# Design review: a minibinder against a polymerase beta nucleotidyltransferase domain-containing protein

Target sequence: MEMIKNREFDEILSDFAKNENAKIFIFGSRARGDNYPASDIDIGILFEPGSADARFKISLIKEKFENSNIPQKVDVVNLNEVSENFKSEIMRDAVPWKG

Starting binder: MSAEELERMLRDLYELLAKFAKRFDRGELSEEDMKRFVELFKDYRAHLEGWYRRFPGNEEIARAIEALMELLDDLYERIKAALAQ

The predicted pose of the binder on its target:
Amino acid sequence: MEMIKNREFDEILSDFAKNENAKIFIFGSRARGDNYPASDIDIGILFEPGSADARFKISLIKEKFENSNIPQKVDVVNLNEVSENFKSEIMRDAVPWKG
Amino acid sequence: MSAEELERMLRDLYELLAKFAKRFDRGELSEEDMKRFVELFKDYRAHLEGWYRRFPGNEEIARAIEALMELLDDLYERIKAALAQ
């Protein structure tokens, strides 16, 4: 798996992981290792039960990425809200993100 | 949601809006960026209004939310004006 090398990317995810009761995964081509440097960054977030305002928190982190210096498109998926089939596809290759 | 969690989210939102406003002032926002903001405005304002009601008597939270709604409304009006040009 090819890791993303960008300090702002790491800072945004680390702040999220520190403050939220959720698990973070990298999925898609970067998790499989068949990406190009310019490929999108696919992030899956799985909130633990009892998490409040998850939809707003997803919107906020998406906007943080959009307002950052990260050149790749960052796609953030709420794993609690996708179909079971899509979740199964994502999780097949997903790798836990560790800050 | 605790008051501490809300205070953190309000700070995060303030920092985000401040960055967005600076980019707007510098002419660094694309039309797509501005249209995205217009779409998010209603949702973000509704959340601030809801949180305002959930923490009655907490003066710090109330002031922070009021400041954020003013910033949000001001930025919204300016961006809408820019999109109309």

All structures and effects described here were predicted by computation, and none came from a binding measurement.

## 1. L16Y

L16Y was predicted to bind far worse than the starting design, which remained the baseline. On binder helix 1, L16 had rested against target E63 and N67, whereas the tyrosine variant could not be placed reliably. The ring was probably too bulky for this site.

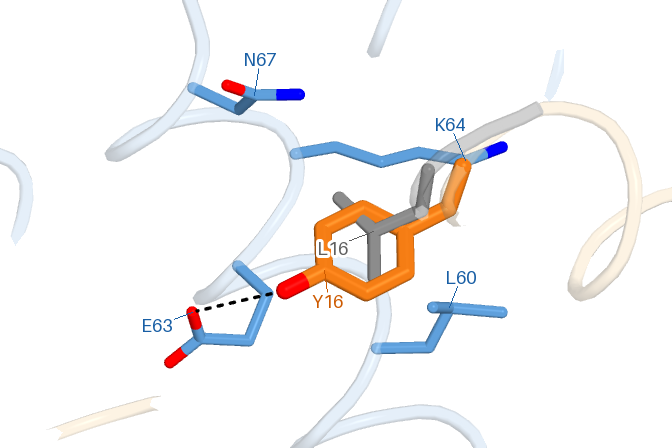
L16Y is shown with the old side chain in gray, the new one in orange, and target L60, E63, K64 and N67 in blue. Only one of the repeated predictions is pictured each time, with dashes for its possible hydrogen bonds; the text follows the consensus of the predictions, so the two can differ.

## 2. D43F

The predicted effect of D43F was positive, and this variant became the baseline. The aspartate on binder helix 2 had made no lasting contact, but phenylalanine lay against target R55, F56 and S59, while binder L13 gained contact with target L60. The added nonpolar packing apparently outweighed the loss of salt bridges from binder K19 and R54 to target E8 and D53, respectively.

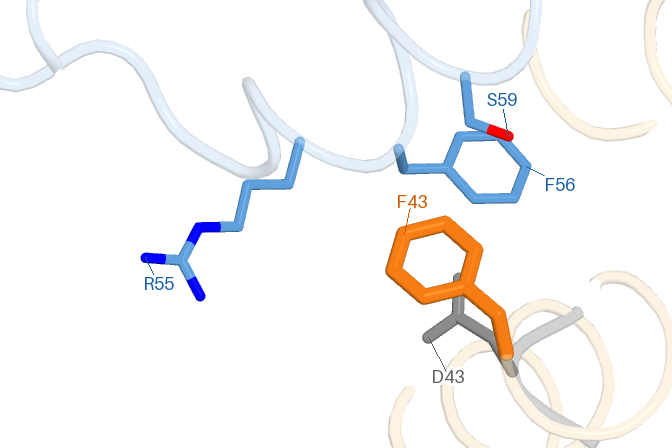
D43F is shown beside target R55, F56 and S59.

## 3. E4P and Y44F

Together, E4P and Y44F made the modelled interaction weaker and were dropped. Binder position 4, in helix 1, had no consistent target contact with either residue. On helix 2, F44 still touched target F56 but lost the tyrosine's packing and hydrogen bond with target S59. That loss or a proline-induced disturbance of the helix could have been responsible.

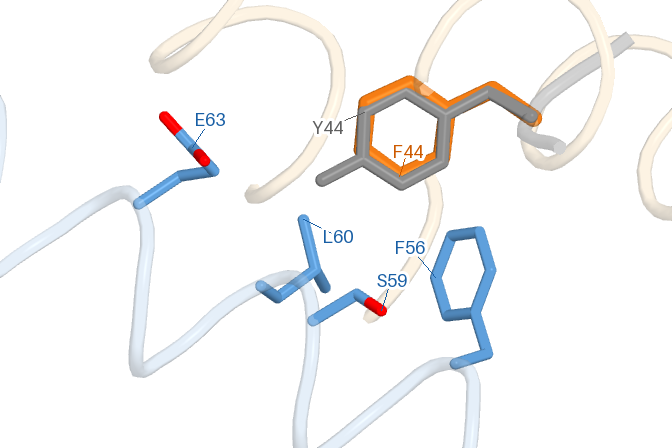
Y44F appears with target F56, S59, L60 and E63.

## 4. M9Y

M9Y was expected to reduce affinity and was not kept. Tyrosine preserved this helix 1 position's contacts with target F56 and K57 and added a hydrogen bond to target E20. However, binder E5 lost its salt bridge to target K57, along with an unfavorable approach to E20, and binder L13 lost contact with target F56. Accommodating the ring may have cost more than the hydrogen bond supplied.

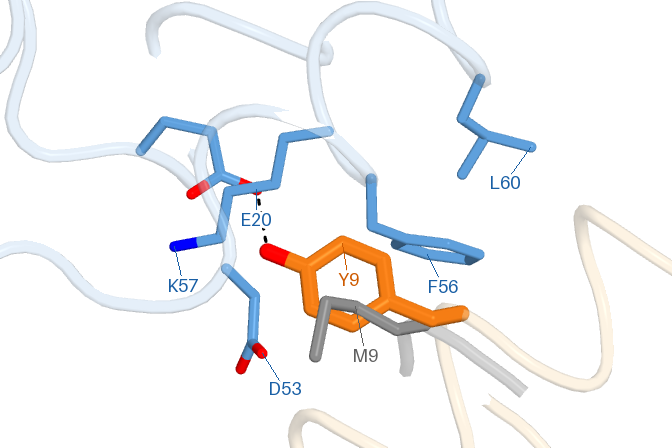
M9Y is drawn among target E20, D53, F56, K57 and L60.

## 5. Y44F

On its own, Y44F was predicted to be deleterious, so tyrosine stayed. The hydrogen bond and packing with target S59 disappeared again, and a restored salt bridge from binder K19 to target E8 did not compensate. Because the mutation removed only a hydroxyl, that group probably helped anchor helix 2.

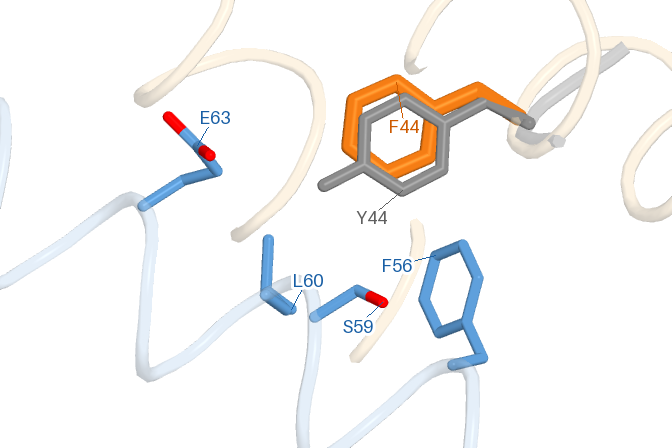
Y44F is shown against target F56, S59, L60 and E63.

## 6. M1Q and F20G

Combining M1Q with F20G had a negative predicted effect, and neither was retained. The binder's first residue, in a loop, shifted its contact from target D53 to A52, while position 20 lost its packing against target E63. Glycine could also have destabilized helix 1, although the two mutations were not separated.

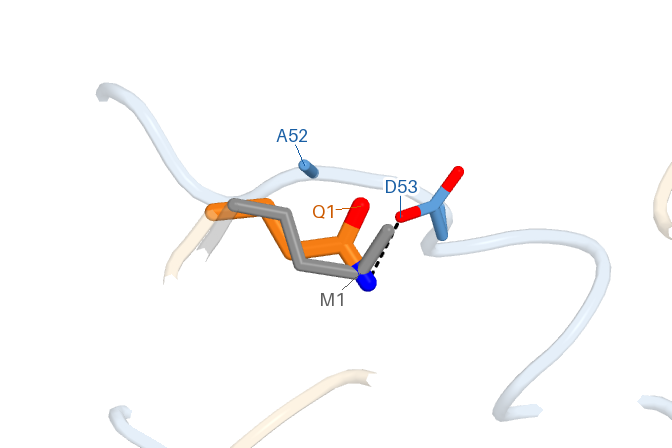
M1Q appears near target A52 and D53.

## 7. F20L and R54Q

F20L with R54Q was predicted to be neutral, leaving the baseline unchanged. Leucine touched target N67 instead of E63, and glutamine gave up only a marginal contact with target D53. Binder K19 and R36 gained salt bridges to target E8 and E66, respectively, while binder Y44 lost packing against target S59. The gains and losses seem to have roughly cancelled.

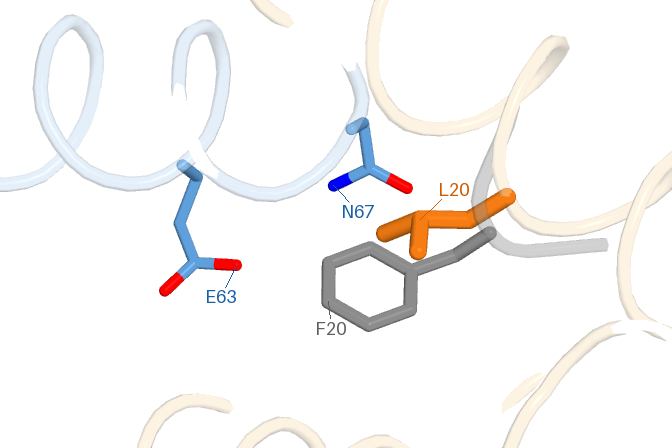
F20L is drawn with target E63 and N67.

## 8. L13F and L16V

With L13F and L16V, the modelled interaction got stronger, and both joined D43F in the baseline. Binder F13 kept the leucine's partners, target F56 and L60, but offered them a larger, aromatic surface. Binder V16 traded contact with target E63 for L60 and K64, and its backbone formed a hydrogen bond with target N67. Enlarging one side chain while shrinking its neighbor may have seated helix 1 more snugly, though neither mutation could be credited alone.

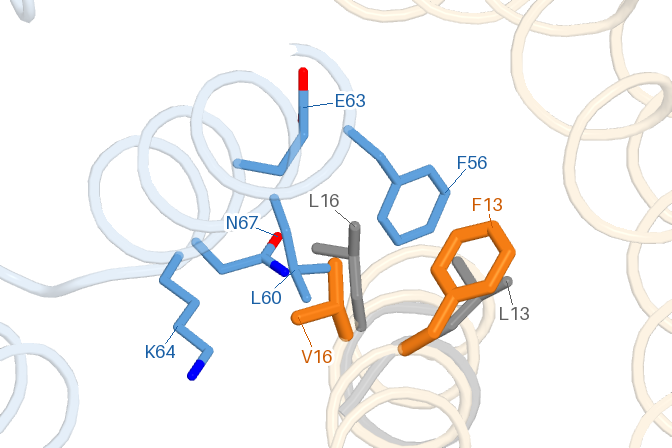
L13F and L16V are shown with target F56, L60, E63, K64 and N67.

## 9. M1I and H47K

The variant carrying M1I and H47K was predicted to bind much worse and was discarded. Binder M1 had only grazed target A52 and D53, while H47 on helix 2 had leaned on target F56. No dependable binding arrangement emerged, so the contacts could not explain the decline or assign it to either mutation.

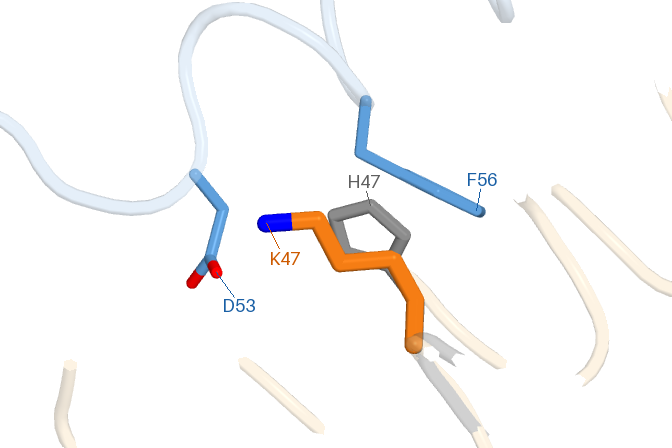
H47K is overlaid on the baseline pose beside target D53 and F56.

## 10. R8W

R8W was expected to reduce affinity sharply, and arginine was retained. On binder helix 1, R8 had touched target N19 and formed a salt bridge with target E20. With tryptophan, the binder's placement became uncertain, plausibly because a rigid, uncharged ring suited this polar patch poorly.

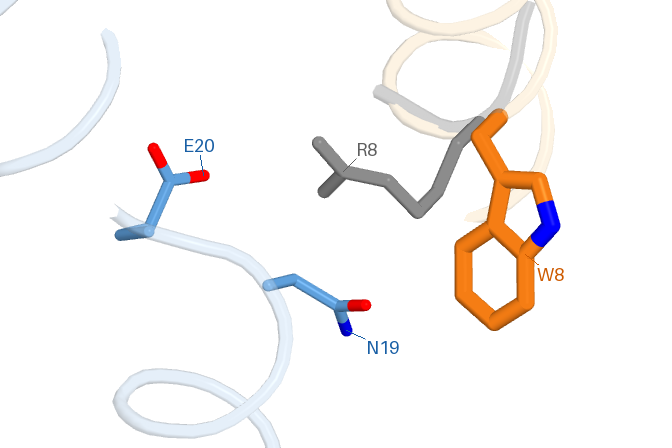
R8W is superimposed on the baseline pose near target N19 and E20.

## 11. L40V and Y44F

The predicted effect of L40V plus Y44F was negative, and the baseline stood. Shortening binder L40 removed its faint contacts with target S59 and E63. Binder F44 packed against target F56, S59 and E63 but could not hydrogen-bond to S59. This again suggested that the hydroxyl mattered, although valine may have contributed.

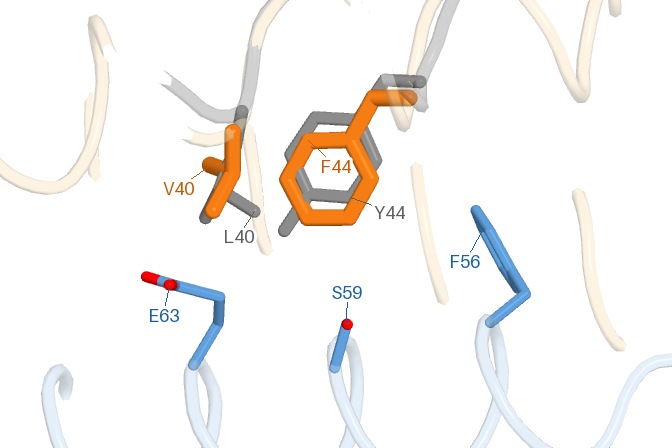
L40V and Y44F appear alongside target F56, S59 and E63.

## 12. F13H and R23K

F13H and R23K together were predicted to be strongly deleterious and were not adopted. The binder took a different pose, with H13 hydrogen-bonded to target D40, whereas F13 had covered target F56 and L60. Binder R23 had packed against and hydrogen-bonded to target N67, and K23 bonded to that residue's backbone. Placing a polar ring at the hydrophobic patch seemed the likelier cause.

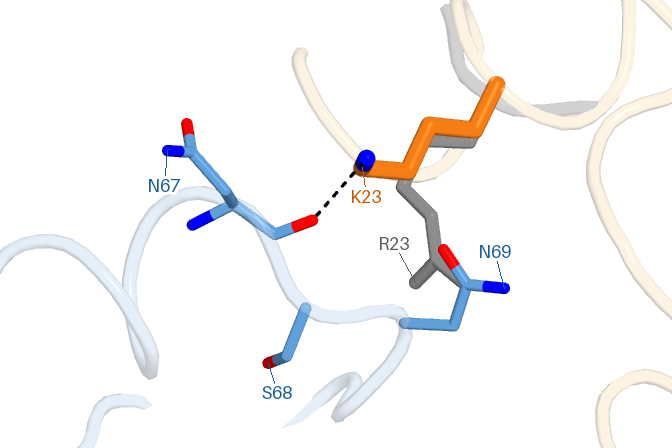
R23K is shown near target N67, S68 and N69, with the previous binder overlaid on the new pose.

## 13. F13N and D33E

The modelled interaction became far weaker with F13N and D33E, so both were dropped. No reliable complex was obtained. D33E preserved a negative charge that had sat near target E66, while F13N removed the ring that had contacted target F56 and L60. Lost hydrophobic packing was again a plausible explanation, though it was not isolated.

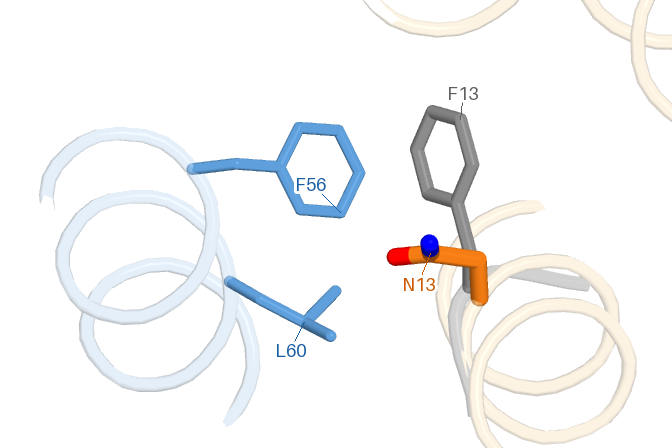
F13N is laid over the baseline pose next to target F56 and L60.

## 14. R23A and L40K

R23A with L40K had a large negative predicted effect and was set aside. The binder had no well-defined position on the target. Alanine could not reproduce the arginine's hydrogen bond to target N67, and lysine put a charge where leucine had brushed target S59 and E63. Either change could have mattered.

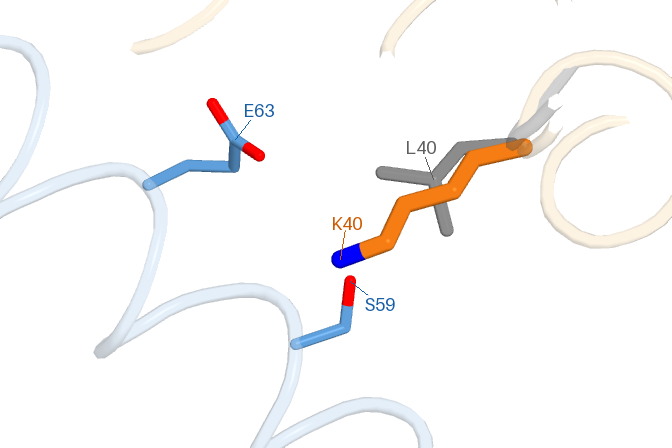
L40K is overlaid on the baseline pose with target S59 and E63.

## 15. D12E

D12E was predicted to be neutral and was not carried forward. On binder helix 1, glutamate kept the salt bridge to target K64. It lost both the packing against that lysine and an unfavorable approach to target D15, changes that may have offset each other.

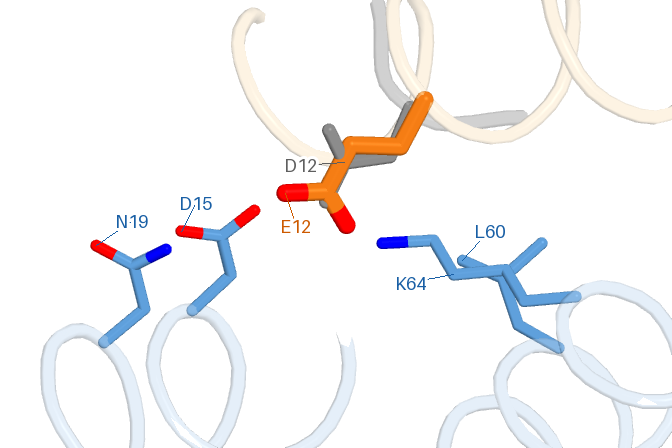
D12E is drawn among target D15, N19, L60 and K64.

## 16. F20K and H47K

F20K combined with H47K was expected to enhance affinity, and both entered the baseline. Binder F20 had only skimmed target N67, whereas K20 formed salt bridges with target E63 and E66. Binder K47 kept contact with target F56 and added a salt bridge to target D53, while binder R36 paired with target E66. Complementing these acidic residues probably helped, though the lysines' separate contributions were unknown. The poor prediction for H47K with M1I therefore did not mean that lysine was always unsuitable there.

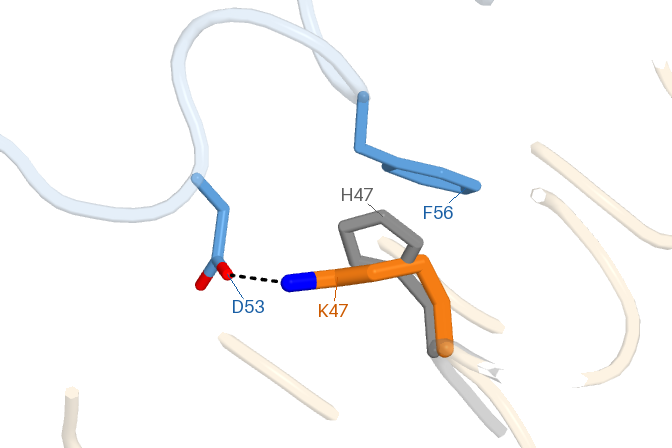
H47K is shown beside target D53 and F56.

## The resulting design

The best design carried L13F, L16V, F20K, D43F and H47K. It was predicted to bind far better than the starting binder, with a confidently modelled interface.

Final binder: MSAEELERMLRDFYEVLAKKAKRFDRGELSEEDMKRFVELFKFYRAKLEGWYRRFPGNEEIARAIEALMELLDDLYERIKAALAQ

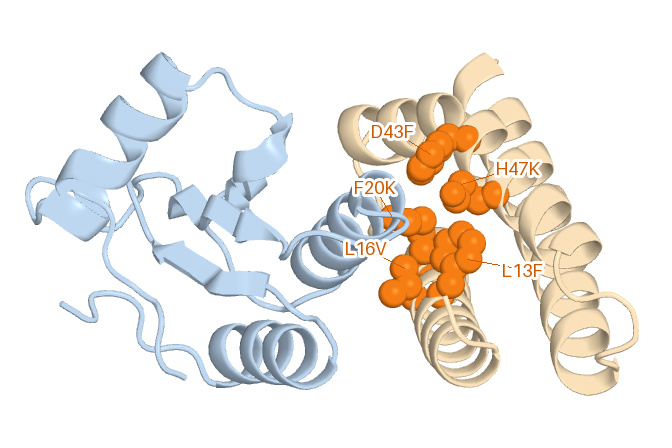
The final complex shows the target in pale blue and the binder in pale orange, with side chains changed from the start as orange spheres.

## What this target wants from a binder

The predictions favored hydrophobic coverage of target F56 and L60, supplied by binder M9, F13, V16, F43 and W51. Of these, only F43 was shown to help on its own. Binder position 44 favored tyrosine, probably for its hydrogen bond to target S59.

Around this core, the favored design matched charges: binder R8 with target E20, K19 with E8, K20 with E63 and E66, R36 with E66, and K47 with D53. Either acidic residue at binder position 12 could pair with target K64, and binder R23 hydrogen-bonded to target N67.

The predictions argued against tryptophan at binder position 8, tyrosine at 9 or 16, and phenylalanine at 44. Polar residues at 13, glycine at 20, alanine at 23 and lysine at 40 also looked unfavorable, although that evidence came only from paired mutations.